The surface that the antibody covers on B9LUV3, a protein named here by its UniProt accession, is formed mainly by two helices and the loops leading into them. It is rich in aspartate and glutamate, interspersed with arginines and with small or nonpolar side chains.

The target sequence is: MVSLGLVVARFNDSVTEPMAEAAREAATDRDAVIVDEVSVPGAYDSPLAADRLARRDDVDAVAVVGAIVTGDTDHDHVIASATADKLTQVSLDRDTPVTFGVSGPGMSGAEARERIDKGADAAEAAIDLADELD

The starting design, an antibody Fv, is: VH: QVQLVQSGAEVKKPGASVKVSCKGSGYTFTKYWMHWVRQAPGQRLEWIGEIYPGDSNTYYNQKFKGRVTLTVDISASTAYMELSSLRSEDTAVYYCARGYSTSKTGSYMDVWGQGTLVTVSS VL: DVVMTQSPLSLPVTPGEPASISCRSSQSLLWSSGKTYLSWYLQKPGQSPQLLIYGISNTFSGVPDRFSGSGSGTDFTLKISRVEAEDVGVYYCMQSTHYPYTFGQGTKVEIK

This is the structural model for those sequences.
Amino acid sequence: MVSLGLVVARFNDSVTEPMAEAAREAATDRDAVIVDEVSVPGAYDSPLAADRLARRDDVDAVAVVGAIVTGDTDHDHVIASATADKLTQVSLDRDTPVTFGVSGPGMSGAEARERIDKGADAAEAAIDLADELD
Amino acid sequence: QVQLVQSGAEVKKPGASVKVSCKGSGYTFTKYWMHWVRQAPGQRLEWIGEIYPGDSNTYYNQKFKGRVTLTVDISASTAYMELSSLRSEDTAVYYCARGYSTSKTGSYMDVWGQGTLVTVSS
Amino acid sequence: DVVMTQSPLSLPVTPGEPASISCRSSQSLLWSSGKTYLSWYLQKPGQSPQLLIYGISNTFSGVPDRFSGSGSGTDFTLKISRVEAEDVGVYYCMQSTHYPYTFGQGTKVEIK
């Protein structure tokens, strides 16, 4: 049974809260347990929370859920790239899978719901990596 | 009991604006989308847009872009729809509706307000 | 915009008999994720719309089991296995796969 840490960014919670719910459902469906959940203001704040969770002996993997606000700005790409880079570093430093479910802007009802599914994908990937790398 | 209670009927002249209120009760106002839908006499339902009170994220039907503004007052658990530059064809009953959405079933409107008749006449 | 077309537009029924309403979309409602978002509403005379079916085939809480939904792609159906007098009103399908969300024209069900 995989024990997960979950980090949820609050910024744009119309997206991130449903993503977190999808992540929790995915963990339950895989017989994994979320042992702790940390809420942070935005995706850029997630590496510290992920590091704290990944240090715990009772955490096998960490899933991070966040949304990047709007479109096609250089600022949004910088935030996403910097966050992903630091989360990868946490994963390597702690020898612990850390996955990042991030959504871009939705332009249709189905695209908005696809962004929600990325929360489930992050949890499933974390579980898969924990199982594969034992 | 979940309820949506709307403001009363309005009569407006062409070119004016109208602001319809929708007060939610019996649920956590900030955790559900609020939709706005209208129905002109004898016509089909027409989706205007949606707002998420928790973060004010909004999507509009492009048909109304530039004329409609959706807002919320979280402390009053109240959503507002303002429609400007009114025309006679804007005469309709305007509904607010609470949205429920999942990735499996999509978005749907499970609780509706009683409707607000807006009449635009010269 | 996705155009939703209902058939028939008027449906006189005899109580106790089945009824069937068709809803067709101008483009597929099947999203790349494999999911389709269609719901059905009833507007009884003088009332606000009320939800009947969501996600094609899920019956909303409190809706009698004589109502059922089915379909895929562009073709969807609402069935009433045995129409009752309180079922009169206008039935609307709505798609929420694509913005803007769009409704069908409505099907008026009335007792003949």
């Amino acid at each position: 049974m995989v024990s997960l840490g979950l980090v949820v960014a609050r910024f744009n919670d119309s997206v991130t809260e449903p993503m977190a719910e999808a992540a929790r459902e995915a963990a339950t469906d895989r017989d994994a347990v979320i042992v702790d959940e940390v809420s942070v203001p935005g995706a850029y704040d997630s590496p510290l929370a992920a590091d704290r969770l990944a240090r715990r002996d009772d955490v096998d993997a960490v899933a991070v859920v966040g949304a990047i606000v709007t479109g096609d700005t250089d600022h949004d790409h910088v935030i996403a790239s910097a966050t992903a880079d630091k989360l990868t570093q946490v994963s390597l430093d702690r020898d612990t899978p850390v996955t990042f479910g991030v959504s871009g802007p939705g332009m249709s009802g189905a695209e908005a719901r696809e962004r929600i599914d990325k929360g489930a994908d992050a949890a499933e990937a974390a579980i898969d990596l924990a199982d594969e790398l034992d | 009991q979940v309820q949506l209670v709307q403001s009363g009927a309005e009569v407006k002249k062409p070119g004016a604006s109208v602001k319809v209120s929708c007060k939610g009760s019996g649920y956590t106002f900030t955790k559900y989308w609020m939709h706005w839908v209208r129905q002109a006499p004898g016509q089909r339902l027409e989706w205007i847009g949606e707002i998420y009170p928790g973060d004010s994220n909004t999507y509009y039907n492009q048909k109304f872009k530039g004329r409609v503004t959706l807002t919320v007052d979280i402390s009053a658990s109240t959503a507002y729809m303002e429609l400007s530059s009114l025309r006679s064809e804007d005469t309709a009953v305007y509904y607010c509706a609470r949205g429920y959405s999942t990735s499996k079933t999509g978005s749907y409107m499970d609780v509706w307000g009683q409707g607000t008749l807006v009449t635009v006449s010269s | 915009d996705v155009v939703m077309t209902q058939s028939p537009l008027s449906l006189p029924v005899t109580p106790g008999e089945p009824a069937s309403i068709s809803c067709r979309s101008s483009q597929s409602l099947l999203w790349s994720s494999g999911k389709t978002y269609l719901s059905w509403y009833l507007q009884k005379p003088g009332q606000s719309p009320q939800l009947l079916i969501y996600g094609i085939s899920n019956t909303f809480s409190g809706v009698p089991d004589r109502f059922s939904g089915s379909g895929s792609g562009t073709d969807f159906t609402l069935k009433i296995s045995r129409v009752e007098a309180e079922d009169v009103g206008v039935y609307y399908c709505m798609q929420s796969t694509h913005y803007p969300y769009t409704f069908g024209q409505g099907t008026k069900v009335e007792i003949k």

Numbering runs sequentially along each chain and follows no antibody scheme. Antibody residues are marked heavy or light, and all other residues belong to the target. Every structure and outcome here comes from a computer prediction, and none has been checked by experiment.

The first mutant combines heavy S101W and heavy K104R in CDR-H3. The starting design cannot be placed reliably on the target, so neither old residue has known contacts. The mutant scores just as poorly as the start. Its placement is also uncertain, and the starting sequence remains the working design.

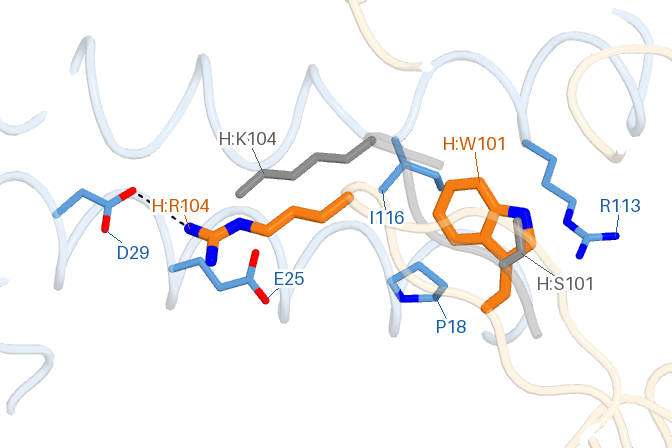
Heavy S101W and heavy K104R, with old side chains in gray, new ones in orange, and target residues P18, E25, D29, R113 and I116 in blue. The close-ups each come from a single predicted structure, whose polar contacts are dashed; some don't hold up in repeat predictions, and the text doesn't count them.

Heavy D55H, light K35R and light H98S alter CDR-H2, CDR-L1 and CDR-L3 together, again with no dependable contacts for the old residues. The prediction is no better than before. No convincing arrangement emerges to interpret, and the mutations are dropped.

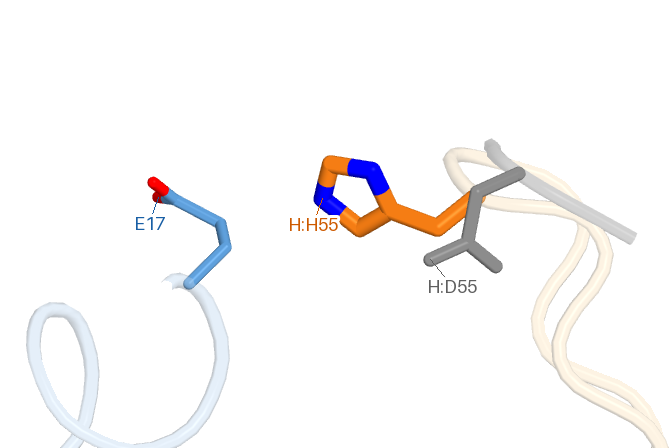
Heavy D55H near target E17, with the old binder laid onto the new pose.

Light S32N and light S33R replace neighboring serines in CDR-L1, whose partners are likewise undefined. This mutant scores far above the start and becomes the working design. The antibody now settles into a definite position, where light N32 hydrogen-bonds to D117, and light R33 lies against A120 and forms salt bridges with D117, D121 and E124. These acids line successive turns of one helix, which plausibly suits a long, positively charged side chain, although this comparison cannot separate the two mutations.

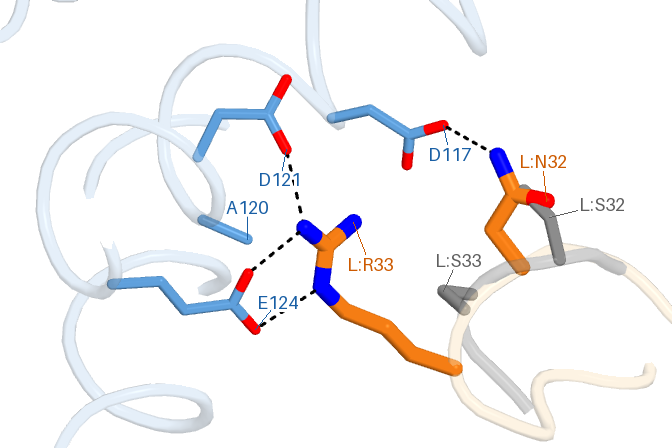
Light S33R and light S32N with target D117, A120, D121 and E124, the old binder laid onto the new pose.

The next mutant carries heavy K31N, heavy N57L, heavy S103G and light W31R. In the working design, heavy K31 forms a salt bridge with D13, and heavy N57 hydrogen-bonds to S14. Heavy S103 rests against E21 and A22, with a backbone hydrogen bond to E21 and a hydrogen bond to E25, while light W31 covers R113 and E114 and hydrogen-bonds to D117. The mutant comes out far behind in the prediction and is discarded. It no longer has a reliable placement, probably because several parts of the interface lose support at once, but no single mutation can be blamed.

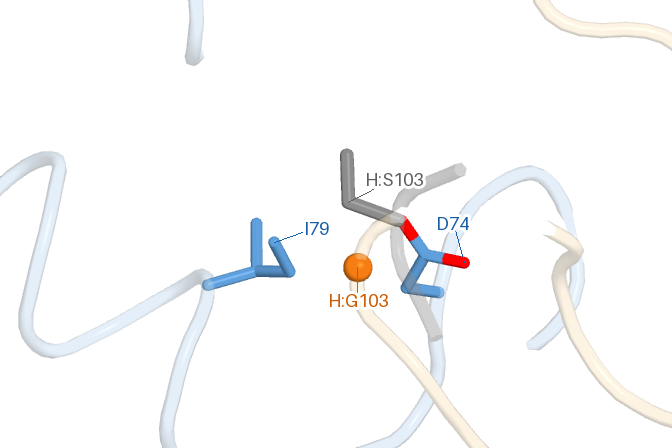
Heavy S103G with target D74 and I79, the old binder laid onto the new pose.

Heavy Y100R, heavy S101W, heavy S103Y and heavy S107D all fall in CDR-H3. Of the old residues, only heavy S103 touches the target consistently, at E21, A22 and E25. Together the mutations are expected to help slightly, and all are carried forward. Heavy W101 now meets P18 and I116. Heavy Y103 keeps the backbone bond to E21, spreads across E21, A22, E25 and I116, and hydrogen-bonds to D117, whereas heavy R100 and heavy D107 find no lasting partner. The aromatic rings may help by covering nonpolar surface. Losses elsewhere may limit the gain, as heavy T102 leaves E21 and light R33 gives up its salt bridge to D117.

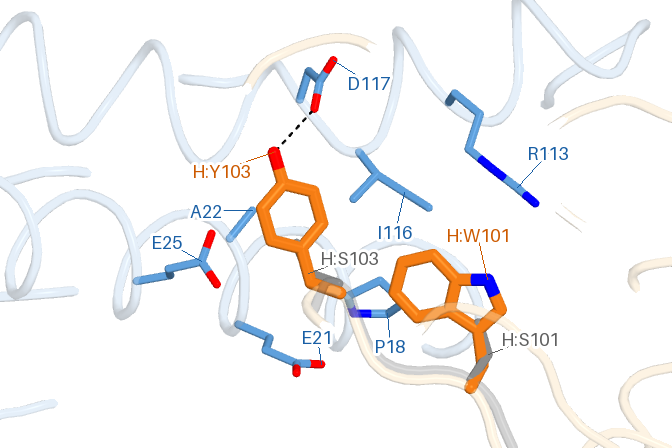
Heavy S103Y and heavy S101W among target P18, E21, A22, E25, R113, I116 and D117.

Heavy K104R, made alone, replaces a lysine that leans on E25. Predicted binding is essentially unchanged, and the lysine stays. The arginine only grazes E21 and E25, so it appears to preserve the positive charge without adding a firm interaction.

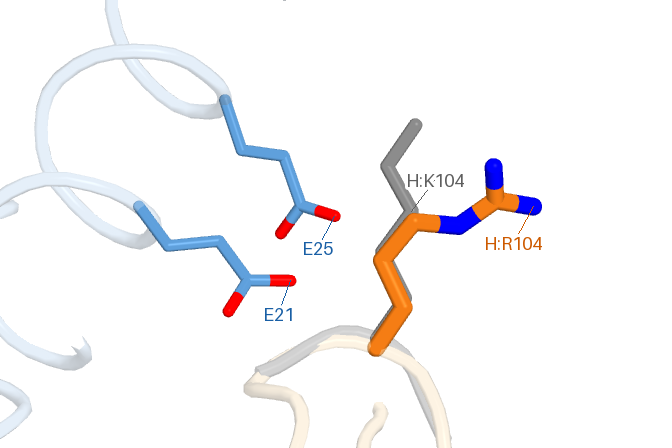
Heavy K104R beside target E21 and E25.

Light S96H changes a CDR-L3 serine that has a backbone hydrogen bond to R113. The mutant scores about level with the working design and is not kept. The bond survives, as main-chain interactions often do when a side chain changes. Elsewhere, heavy Y59 gains contact with S108, light W31 with E114 and light Y99 with R113, while heavy Y103 loses its packing against E21, with no evident net benefit.

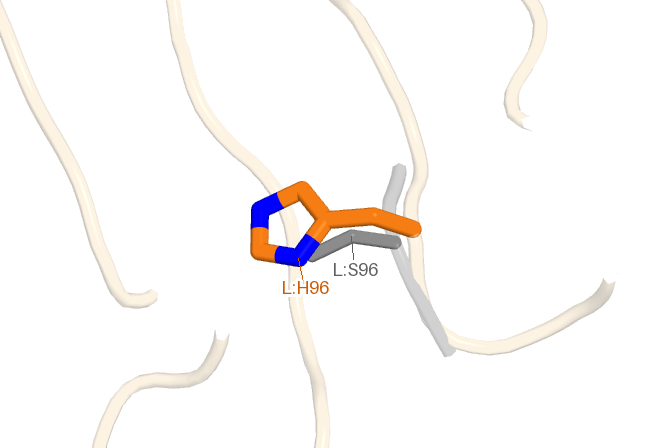
Light S96H, with no target residue close enough to be drawn.

In light N32H, the outgoing asparagine hydrogen-bonds to D117. The mutation is expected neither to help nor to hurt, and it is set aside. Histidine rests against D117 without that bond. Heavy K31 gains a salt bridge with E17, and R113 trades its contacts with light W31 and light S96 for heavy W33 and heavy E50, suggesting a rearrangement of roughly equal value.

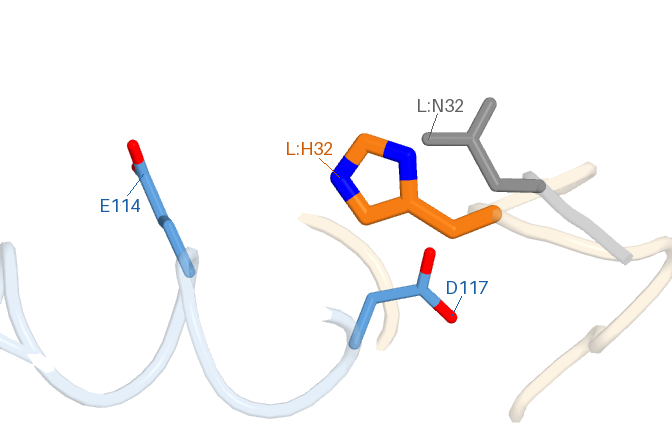
Light N32H beside target E114 and D117.

Heavy R100K and heavy K104R exchange the two kinds of basic residue in CDR-H3, where heavy R100 has no stable partner and heavy K104 touches E25. The prediction hardly moves, leaving the working design as it is. Heavy K100 also lacks a partner, and heavy R104 merely brushes E21 and E25. Conserved charge may explain the tie, despite new contacts from heavy K31 to E17 and from heavy Y59 to S108 and G109.

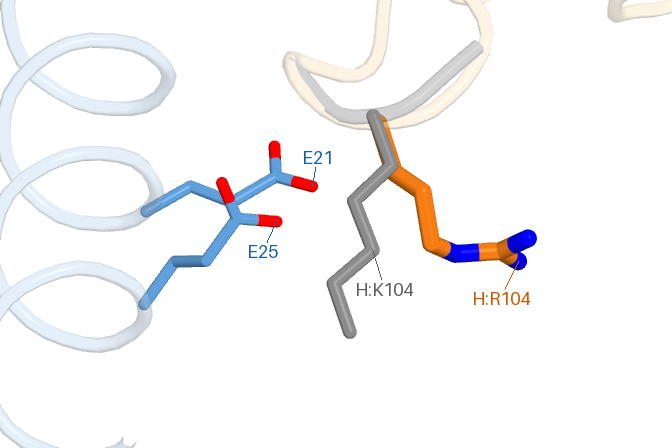
Heavy K104R with target E21 and E25.

Heavy G54S is paired with light N32H. The CDR-H2 glycine scarcely reaches D13, and the asparagine hydrogen-bonds to D117. This pair comes out about even in the prediction and is not adopted. Heavy S54 hydrogen-bonds to D13, and light H32 bonds to E114 while lying against D117. However, heavy K31 and heavy Y52 shift their polar interactions from D13 to E17, so the new bonds may largely substitute for old ones.

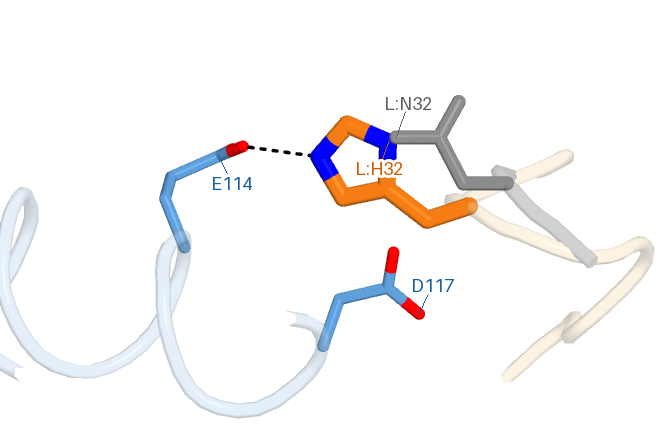
Light N32H with target E114 and D117.

Another mutant joins heavy K104R with light N32S, light S39N and light S96H. Beforehand, heavy K104 touches E25, light N32 hydrogen-bonds to D117, light S39 has no regular target contact, and light S96 has its backbone bond to R113. The combination scores slightly above the working design and replaces it. The restored light S32 still bonds to D117, light H96 retains the backbone bond, heavy R104 skims E21 and E25, and light N39 has no steady partner. Heavy Y59 gains packing with S108 and light Y99 with R113, but both also appear with light S96H alone, so the contacts do not explain the gain. That serine is acceptable at light 32 points to light R33 as the likelier source of the earlier large improvement.

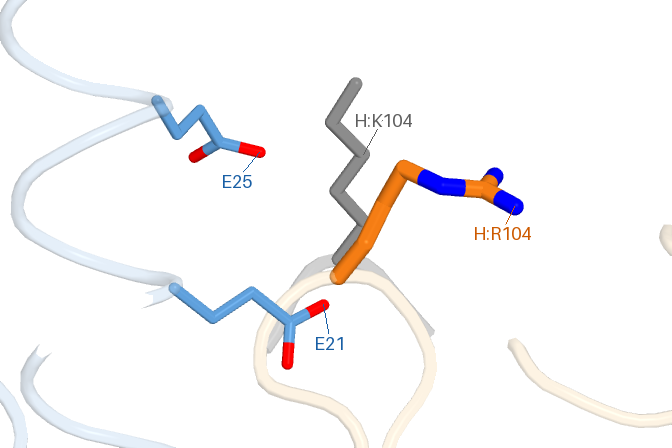
Heavy K104R near target E21 and E25.

Heavy R100K, now by itself, replaces an arginine with no persistent target contact. The two designs score about the same, and arginine is retained. The lysine is equally unengaged, consistent with a position that contributes little directly.

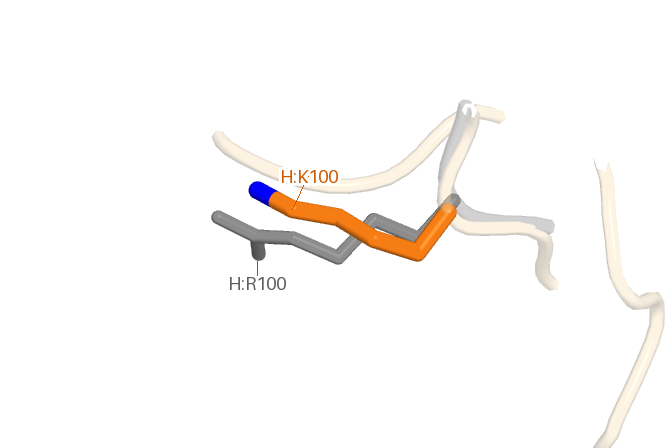
Heavy R100K, with no target residue near enough to be drawn.

Heavy R100K is then combined with light H96Y, replacing the unpartnered arginine and the histidine with a backbone bond to R113. In the prediction, this pair probably diminishes binding, and it is not kept. Light Y96 preserves the bond, and light Y101 gains packing and a hydrogen bond with R113, but heavy Y52 loses its bond to D13 and heavy Y103 its packing against E21. Since heavy R100K is neutral alone, suspicion falls on the tyrosine, whose bulk may shift how the antibody sits.

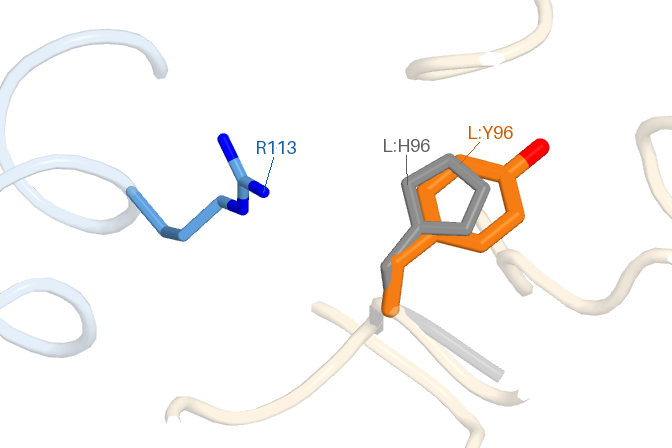
Light H96Y beside target R113.

Heavy W101V puts valine in place of a tryptophan that lies across P18, R113 and I116. Predicted binding stays about the same, and the working design keeps tryptophan. Valine reaches only P18. Heavy Y103 loses its hydrogen bond to D117 as light R33 regains a salt bridge there, and light Y99 exchanges R113 for A110. Such adjustments may compensate, and the large ring appears dispensable.

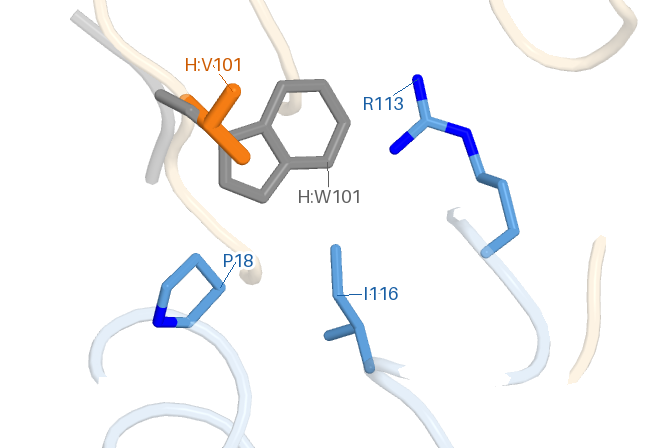
Heavy W101V with target P18, R113 and I116.

The best design overall is the mutant that brings in heavy K104R with light N32S, S39N and S96H. It scores far above the start and has a confidently predicted interface. Its net changes are heavy Y100R, S101W, S103Y, K104R and S107D, and light S33R, S39N and S96H.

Its sequence is: VH: QVQLVQSGAEVKKPGASVKVSCKGSGYTFTKYWMHWVRQAPGQRLEWIGEIYPGDSNTYYNQKFKGRVTLTVDISASTAYMELSSLRSEDTAVYYCARGRWTYRTGDYMDVWGQGTLVTVSS VL: DVVMTQSPLSLPVTPGEPASISCRSSQSLLWSRGKTYLNWYLQKPGQSPQLLIYGISNTFSGVPDRFSGSGSGTDFTLKISRVEAEDVGVYYCMQHTHYPYTFGQGTKVEIK

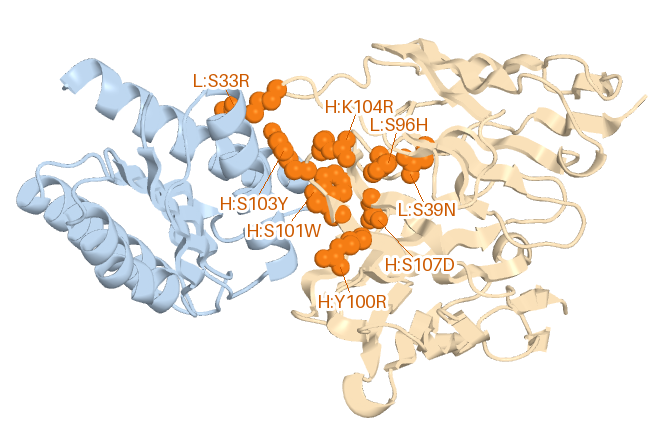
The whole final complex, with the target in pale blue, the binder in pale orange, and side chains that differ from the start as orange spheres.

Against this target, the predictions favor positive charges facing the acids: most notably arginine at light 33 beside D121 and E124, along with heavy K31 at D13 and light K35 at E25. Hydrogen-bonding side chains complete the polar match, with light W31 and light S32 at D117, and heavy Y52, D55 and N57 around D13 and S14. Aromatic residues supply much of the packing, with heavy Y103 spanning both helices, heavy Y59 over S108 and A112, and light W31 and Y99 against R113. At heavy 101, either tryptophan or valine serves against P18.

Swapping lysine and arginine at heavy 100 or 104 offers little by itself, as do new hydrogen bonds that displace existing ones. The predictions argue against replacing heavy K31, heavy N57, heavy 103 and light W31 together with residues unsuited to their contacts, and more tentatively against tyrosine at light 96.